Substitutions in a nanobody against a Cu-Zn superoxide dismutase

This site asks a binder to cover nonpolar side chains on exposed loops while accommodating an aspartate beside them and the polar backbone of a nearby strand. The target is superoxide dismutase [Cu-Zn] from unclassified Candidatus Omnitrophota, possibly just one domain of it. All structures and binding outcomes here are computed, not measured.

Target sequence: MKEQHTIMEHTSMMETETIEAKAQLRNNKGIEIGNVMFTQKDNGVEINVEVNNMPQGVYAFHIHENGLCDTPDYKSCGGHFNPFGKKHGFLNQEGPHAGDLPNIEVNSNGKGYMRVMTSRMTLRKGEMNSLFKEGGTAVILHQGPDDYISDPAGHGGARIACGIIEEMN

Starting nanobody: QVQLVESGGGLVQAGGSLRLSCAASGSTDGISVGGWYRQAPGKQRDFLAVITSFGLIRYADSVKGRFTISRDNAKNTAYLQMNSLKVEDTAVYYCAALGFYPSGEKYWGQGTQVTVSS

Numbering is sequential along each chain and follows no antibody scheme. Initially, the binder's Val33, Leu98 and Phe100 cover a patch formed by target Phe90, Leu91 and Tyr148. CDR2 lies against target Pro145 and Asp147, while the CDR3 backbone pairs with target Met117.

The first step changes Phe54 to Lys in CDR2 and Phe100 to Ile in CDR3, and predicted binding is far weaker. Originally, Phe54 touches target Val58, Asn103 and Pro145, and Phe100 touches target Phe90, Pro102 and Tyr148. The variant cannot be placed reliably, so lost packing is only a possible cause.

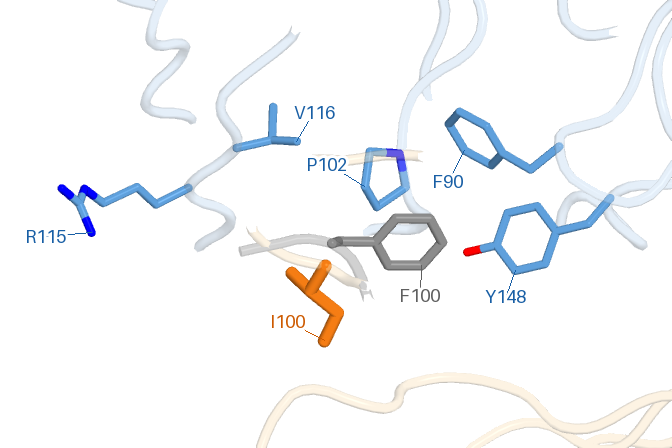
Phe100 to Ile, with the old side chain gray, the new one orange, and target residues including Phe90, Pro102 and Tyr148 blue. Only one of the repeated predictions is pictured each time, with dashes for its possible hydrogen bonds; the description keeps to bonds found in a majority of the models.

With Leu56 to Val and Arg58 to Ser in CDR2, computed binding goes down. Val56 keeps target Pro145 but no longer reaches target Asp147. Ser58 gives up arginine's salt bridge to that aspartate and its hydrogen bond to target His155. A looser hold on the aspartate plausibly explains the decline.

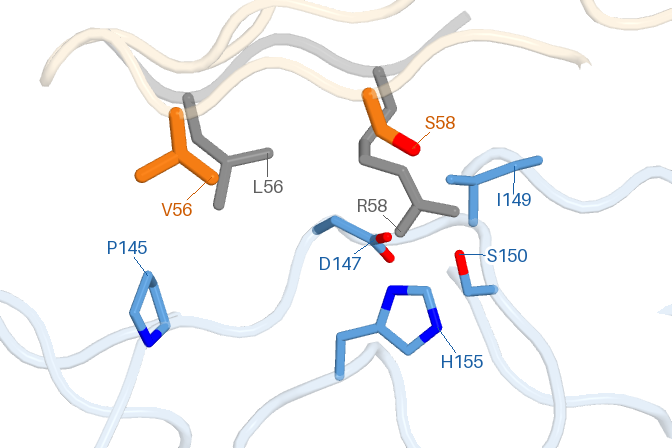
Arg58 to Ser and Leu56 to Val near target Pro145, Asp147 and His155.

In CDR3, Pro102 to Gly and Gly104 to Ile make predicted binding far stronger. Gly102 retains the backbone hydrogen bond to target Met117. Position 104 trades its own bond to that residue for packing against target Phe90, Pro102 and Val116, and the pose shifts. Burying isoleucine may supply the gain, with flexible glycine helping the loop settle, but the effects are not separated. Both substitutions enter the running best.

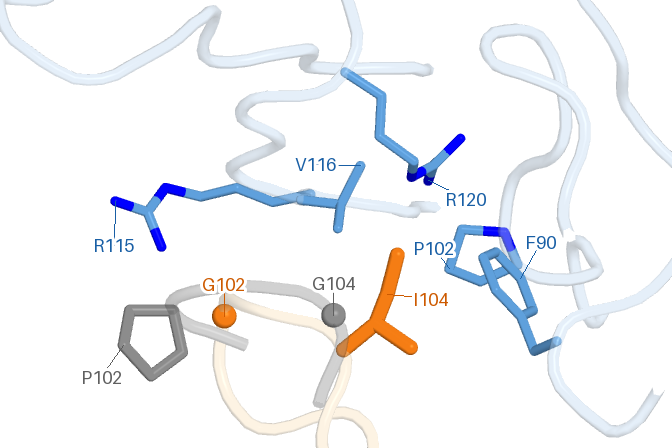
Gly104 to Ile and Pro102 to Gly beside target Phe90, Pro102 and Val116.

Pairing Leu56 to Val with Gly102 to Phe is predicted to be deleterious. The shorter Val56 only grazes target Asp147, where leucine rests against it. Phe102 keeps the backbone bond to target Met117, but its ring finds no packing that might compensate.

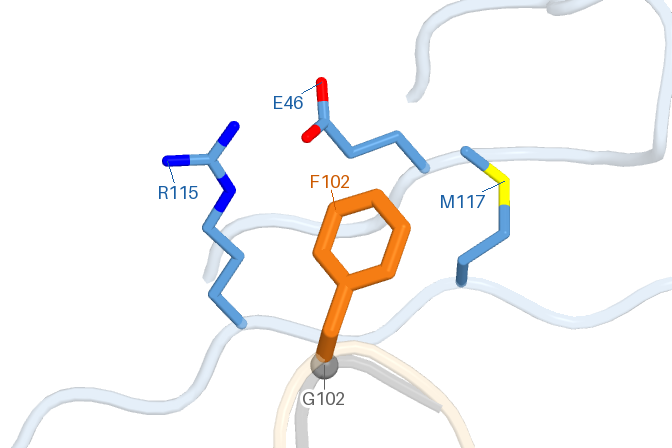
Gly102 to Phe with target Glu46, Arg115 and Met117.

Phe54 to Leu and Ser103 to Pro send computed binding sharply down. Residue 54 leaves target Val58 and Pro145 for Glu105, and the framework's Tyr37 switches its hydrogen bond from the backbone of target Leu91 to that of Asp147. Residue 103 has little contact either way, though proline could distort CDR3.

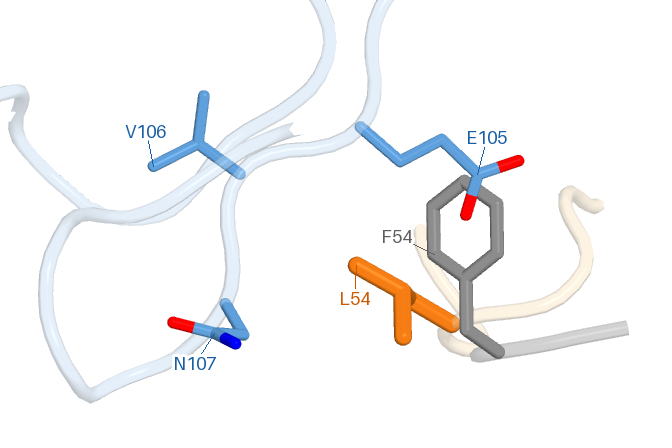
Phe54 to Leu near target Glu105 and Asn107, with the old binder laid onto the new pose.

After Gly102 to Trp and Ile104 to Gln, predicted binding is much weaker. In a shifted pose, Trp102 leans on target Met117 without the backbone bond. Gln104 hydrogen-bonds to target Arg120 but loses target Pro102. The new polar contact apparently cannot replace backbone pairing and nonpolar burial.

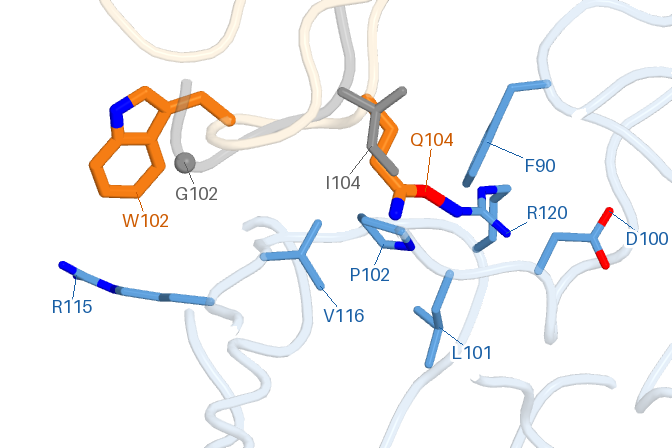
Ile104 to Gln and Gly102 to Trp near target Phe90, Val116 and Arg120.

Ser53 to Ile in CDR2 with Leu98 to Phe in CDR3 is predicted to be strongly deleterious. Ile53 loses serine's faint contact with target Glu105. Phe98 meets target Phe90, Leu91 and Tyr148 just as leucine does, but the binder moves, suggesting that the ring is too bulky.

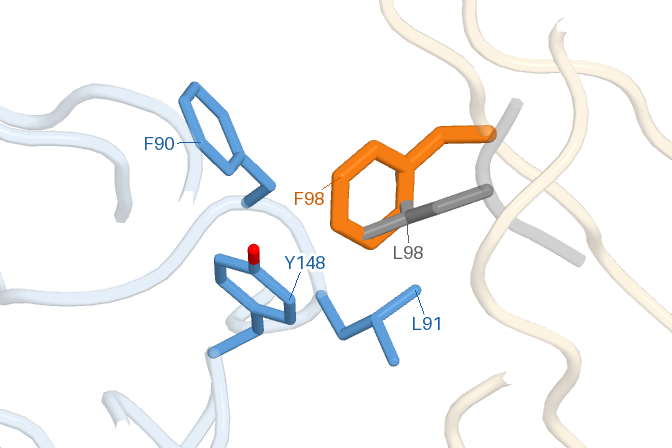
Leu98 to Phe against target Phe90, Leu91 and Tyr148.

Phe54 to Ser and Ser103 to Gly leave computed binding about level. Ser54 still touches target Val58, though not Pro145, and residue 103 stays marginal. A ring at 54 therefore seems dispensable in this setting. Neither substitution is kept.

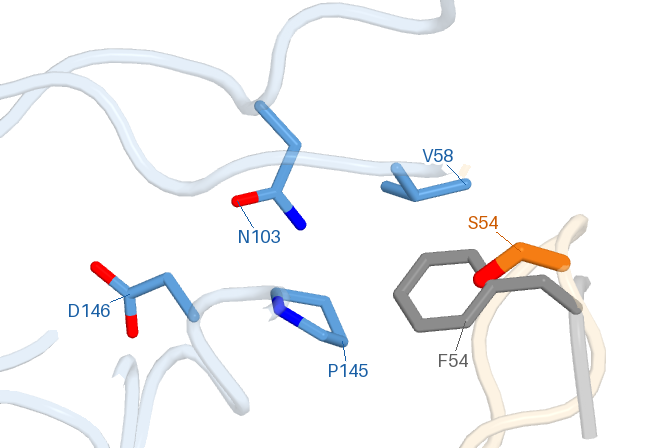
Phe54 to Ser near target Val58, Asn103 and Pro145.

Val50 to Ala and Arg58 to Asp, both in CDR2, greatly weaken predicted binding. Alanine scarcely reaches target Leu91, which valine covers. Asp58 gains a hydrogen bond to target Ser150, but replaces the salt bridge with a probably repulsive negative charge beside target Asp147.

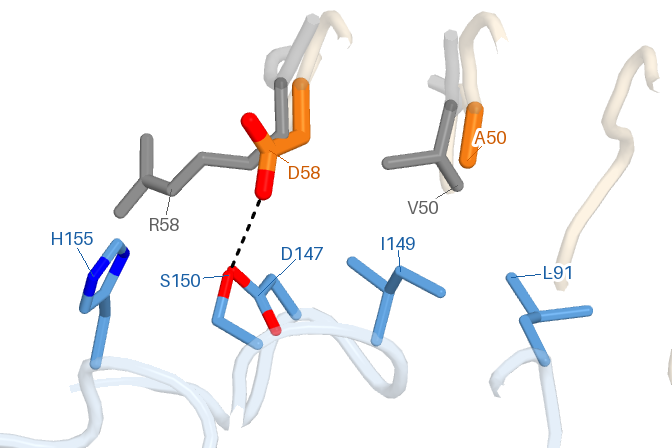
Arg58 to Asp and Val50 to Ala with target Leu91, Asp147 and Ser150.

When the step is Val50 to Asn and Phe100 to His, computed binding drops steeply. Asn50 has no lasting contact, His100 lets go of target Pro102 and Tyr148, and the binder slips from target Leu91. These more polar side chains seem poorly matched to the nonpolar surface.

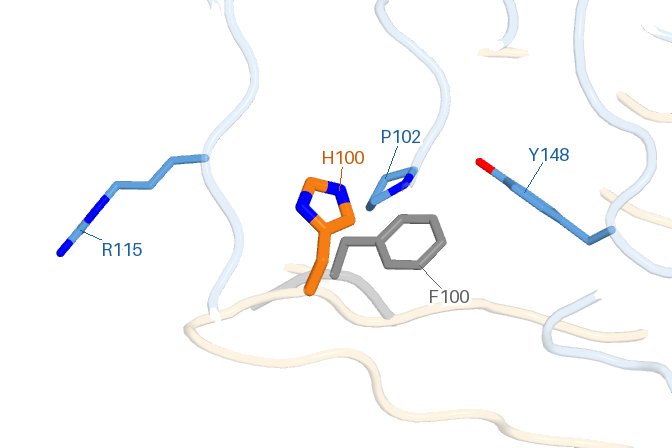
Phe100 to His near target Pro102, Arg115 and Tyr148.

Val33 to Ala in CDR1 with Leu98 to Val is predicted to be beneficial. Both old side chains touch target Leu91 and Tyr148. Now Ala33 keeps the tyrosine, while Val98 keeps the leucine and target Phe90. Less crowding may let neighbors settle, since Phe100 regains target Phe90 and Val50 reaches target Ile149. The pair joins the running best.

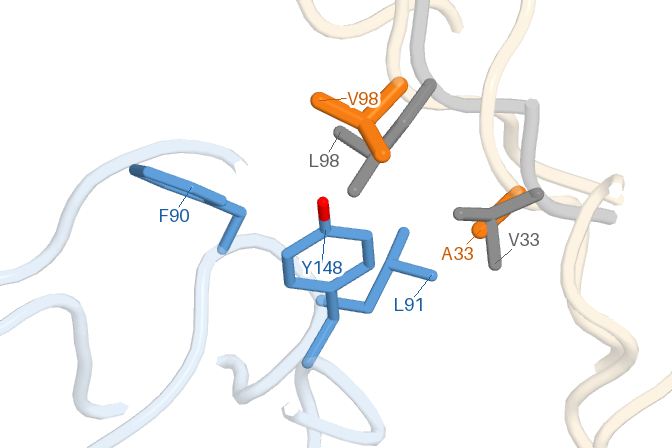
Leu98 to Val and Val33 to Ala beside target Phe90, Leu91 and Tyr148.

With Ala33 to Tyr and Arg58 to Lys, predicted binding is far weaker. Tyr33 adds contact with target Leu91 but may crowd the patch. Lys58 bonds to target Ser150 in place of Asp147 and His155, so positive charge alone does not preserve arginine's contacts here.

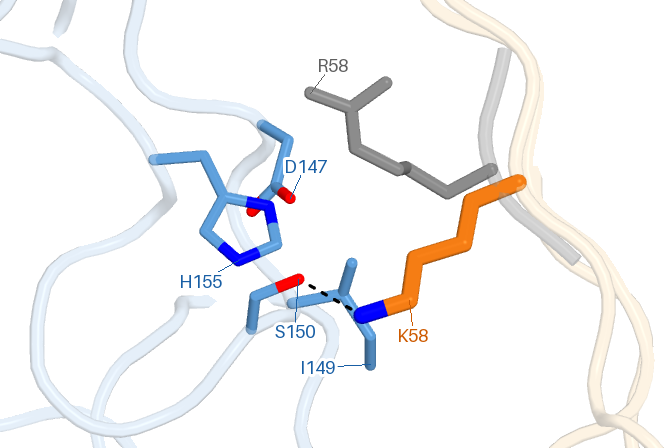
Arg58 to Lys near target Asp147, Ser150 and His155.

Gly34 to Val in CDR1 together with Phe54 to Trp is predicted to be neutral. Trp54 adds target Tyr148 to phenylalanine's contacts, while Val34 stays off the target. Ala33 loses that same tyrosine and packing on target Ile149 thins, perhaps canceling any gain. The running best is unchanged.

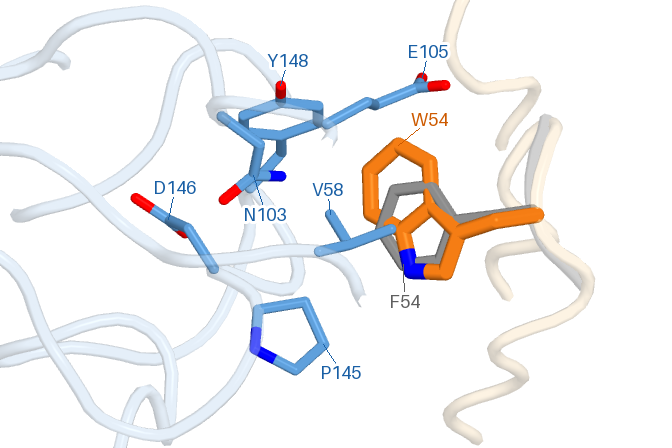
Phe54 to Trp among target Val58, Asn103, Pro145 and Tyr148.

On changing Arg58 to Thr and Phe100 to Leu, computed binding goes up. Thr58 replaces the salt bridge with a hydrogen bond to target Asp147 and still touches target Ile149. Leu100 keeps the ring's partners, target Phe90, Pro102 and Tyr148. The smaller residues may allow a closer approach, as binder Thr52 now meets target Asp147 and Tyr148. Both are carried forward.

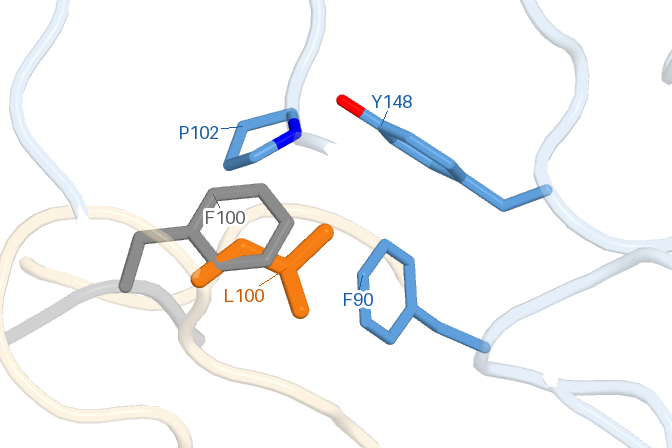
Phe100 to Leu against target Phe90, Pro102 and Tyr148.

Ala33 to Ile and Gly34 to Ile make predicted binding much weaker. Ile33 adds target Leu91, but Ile34 finds no stable partner, and binder Tyr101 loses target Pro102 and Asn103. Extra bulk in CDR1 may be displacing the other loops.

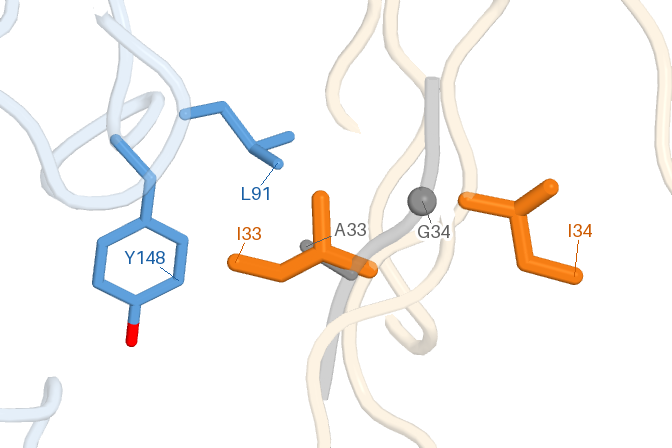
Ala33 to Ile and Gly34 to Ile near target Leu91 and Tyr148.

Combining Val50 to Phe with Gly102 to Val is predicted to be highly deleterious. Residue 50 moves from target Leu91 and Ile149 to Pro145 as the binder repositions. Val102 loses glycine's backbone bonds, which by now involve target Arg115 as well as Met117. Either substitution could be behind the shift.

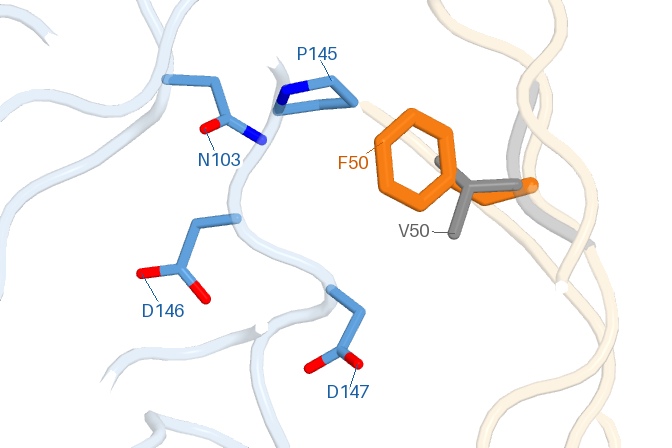
Val50 to Phe near target Pro145 and Asp147, with the old binder overlaid on the new pose.

Following Gly34 to Pro and Phe54 to Met, computed binding goes down. Pro34 loses glycine's light touch on target Leu91, and Met54 exchanges target Val58, Asn103 and Pro145 for Glu105 and Asn107. Binder Tyr37 again switches backbone partners, suggesting that the cost lies in the altered pose.

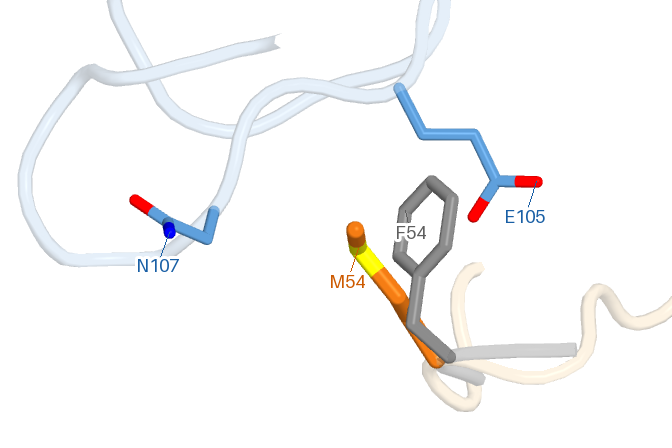
Phe54 to Met near target Glu105 and Asn107, with the old binder superimposed on the new pose.

The best design overall carries Val33 to Ala, Arg58 to Thr, Leu98 to Val, Phe100 to Leu, Pro102 to Gly and Gly104 to Ile. Its interface is modelled with confidence, and its predicted binding is far stronger than that of the start.

Final nanobody: QVQLVESGGGLVQAGGSLRLSCAASGSTDGISAGGWYRQAPGKQRDFLAVITSFGLITYADSVKGRFTISRDNAKNTAYLQMNSLKVEDTAVYYCAAVGLYGSIEKYWGQGTQVTVSS

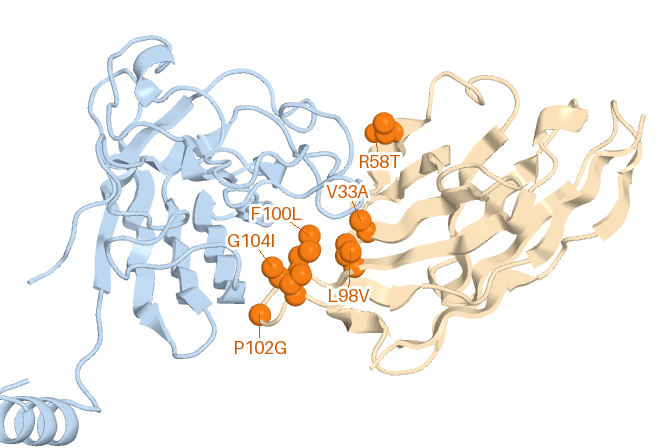
The whole final complex, with the target pale blue, the binder pale orange and side chains that differ from the start as orange spheres.

The predictions favor modestly sized nonpolar side chains around target Phe90, Leu91 and Tyr148: alanine at binder position 33, valine at 50 and 98, leucine at 100 and isoleucine at 104. They also favor glycine at 102, paired with the target strand, and Tyr37 bonded to the backbone of target Leu91. Target Asp147 appears best served by leucine at 56 and a polar partner at 58, which need not be charged. Position 54 accepts phenylalanine, tryptophan or serine.

The predictions argue against bulk at 33, aromatic rings at 50 or 98, polar residues at 50, 100 or 104, larger residues at 102, and anything at 58 that abandons or repels the aspartate. Because the substitutions all come in pairs, each preference for a single position remains an inference.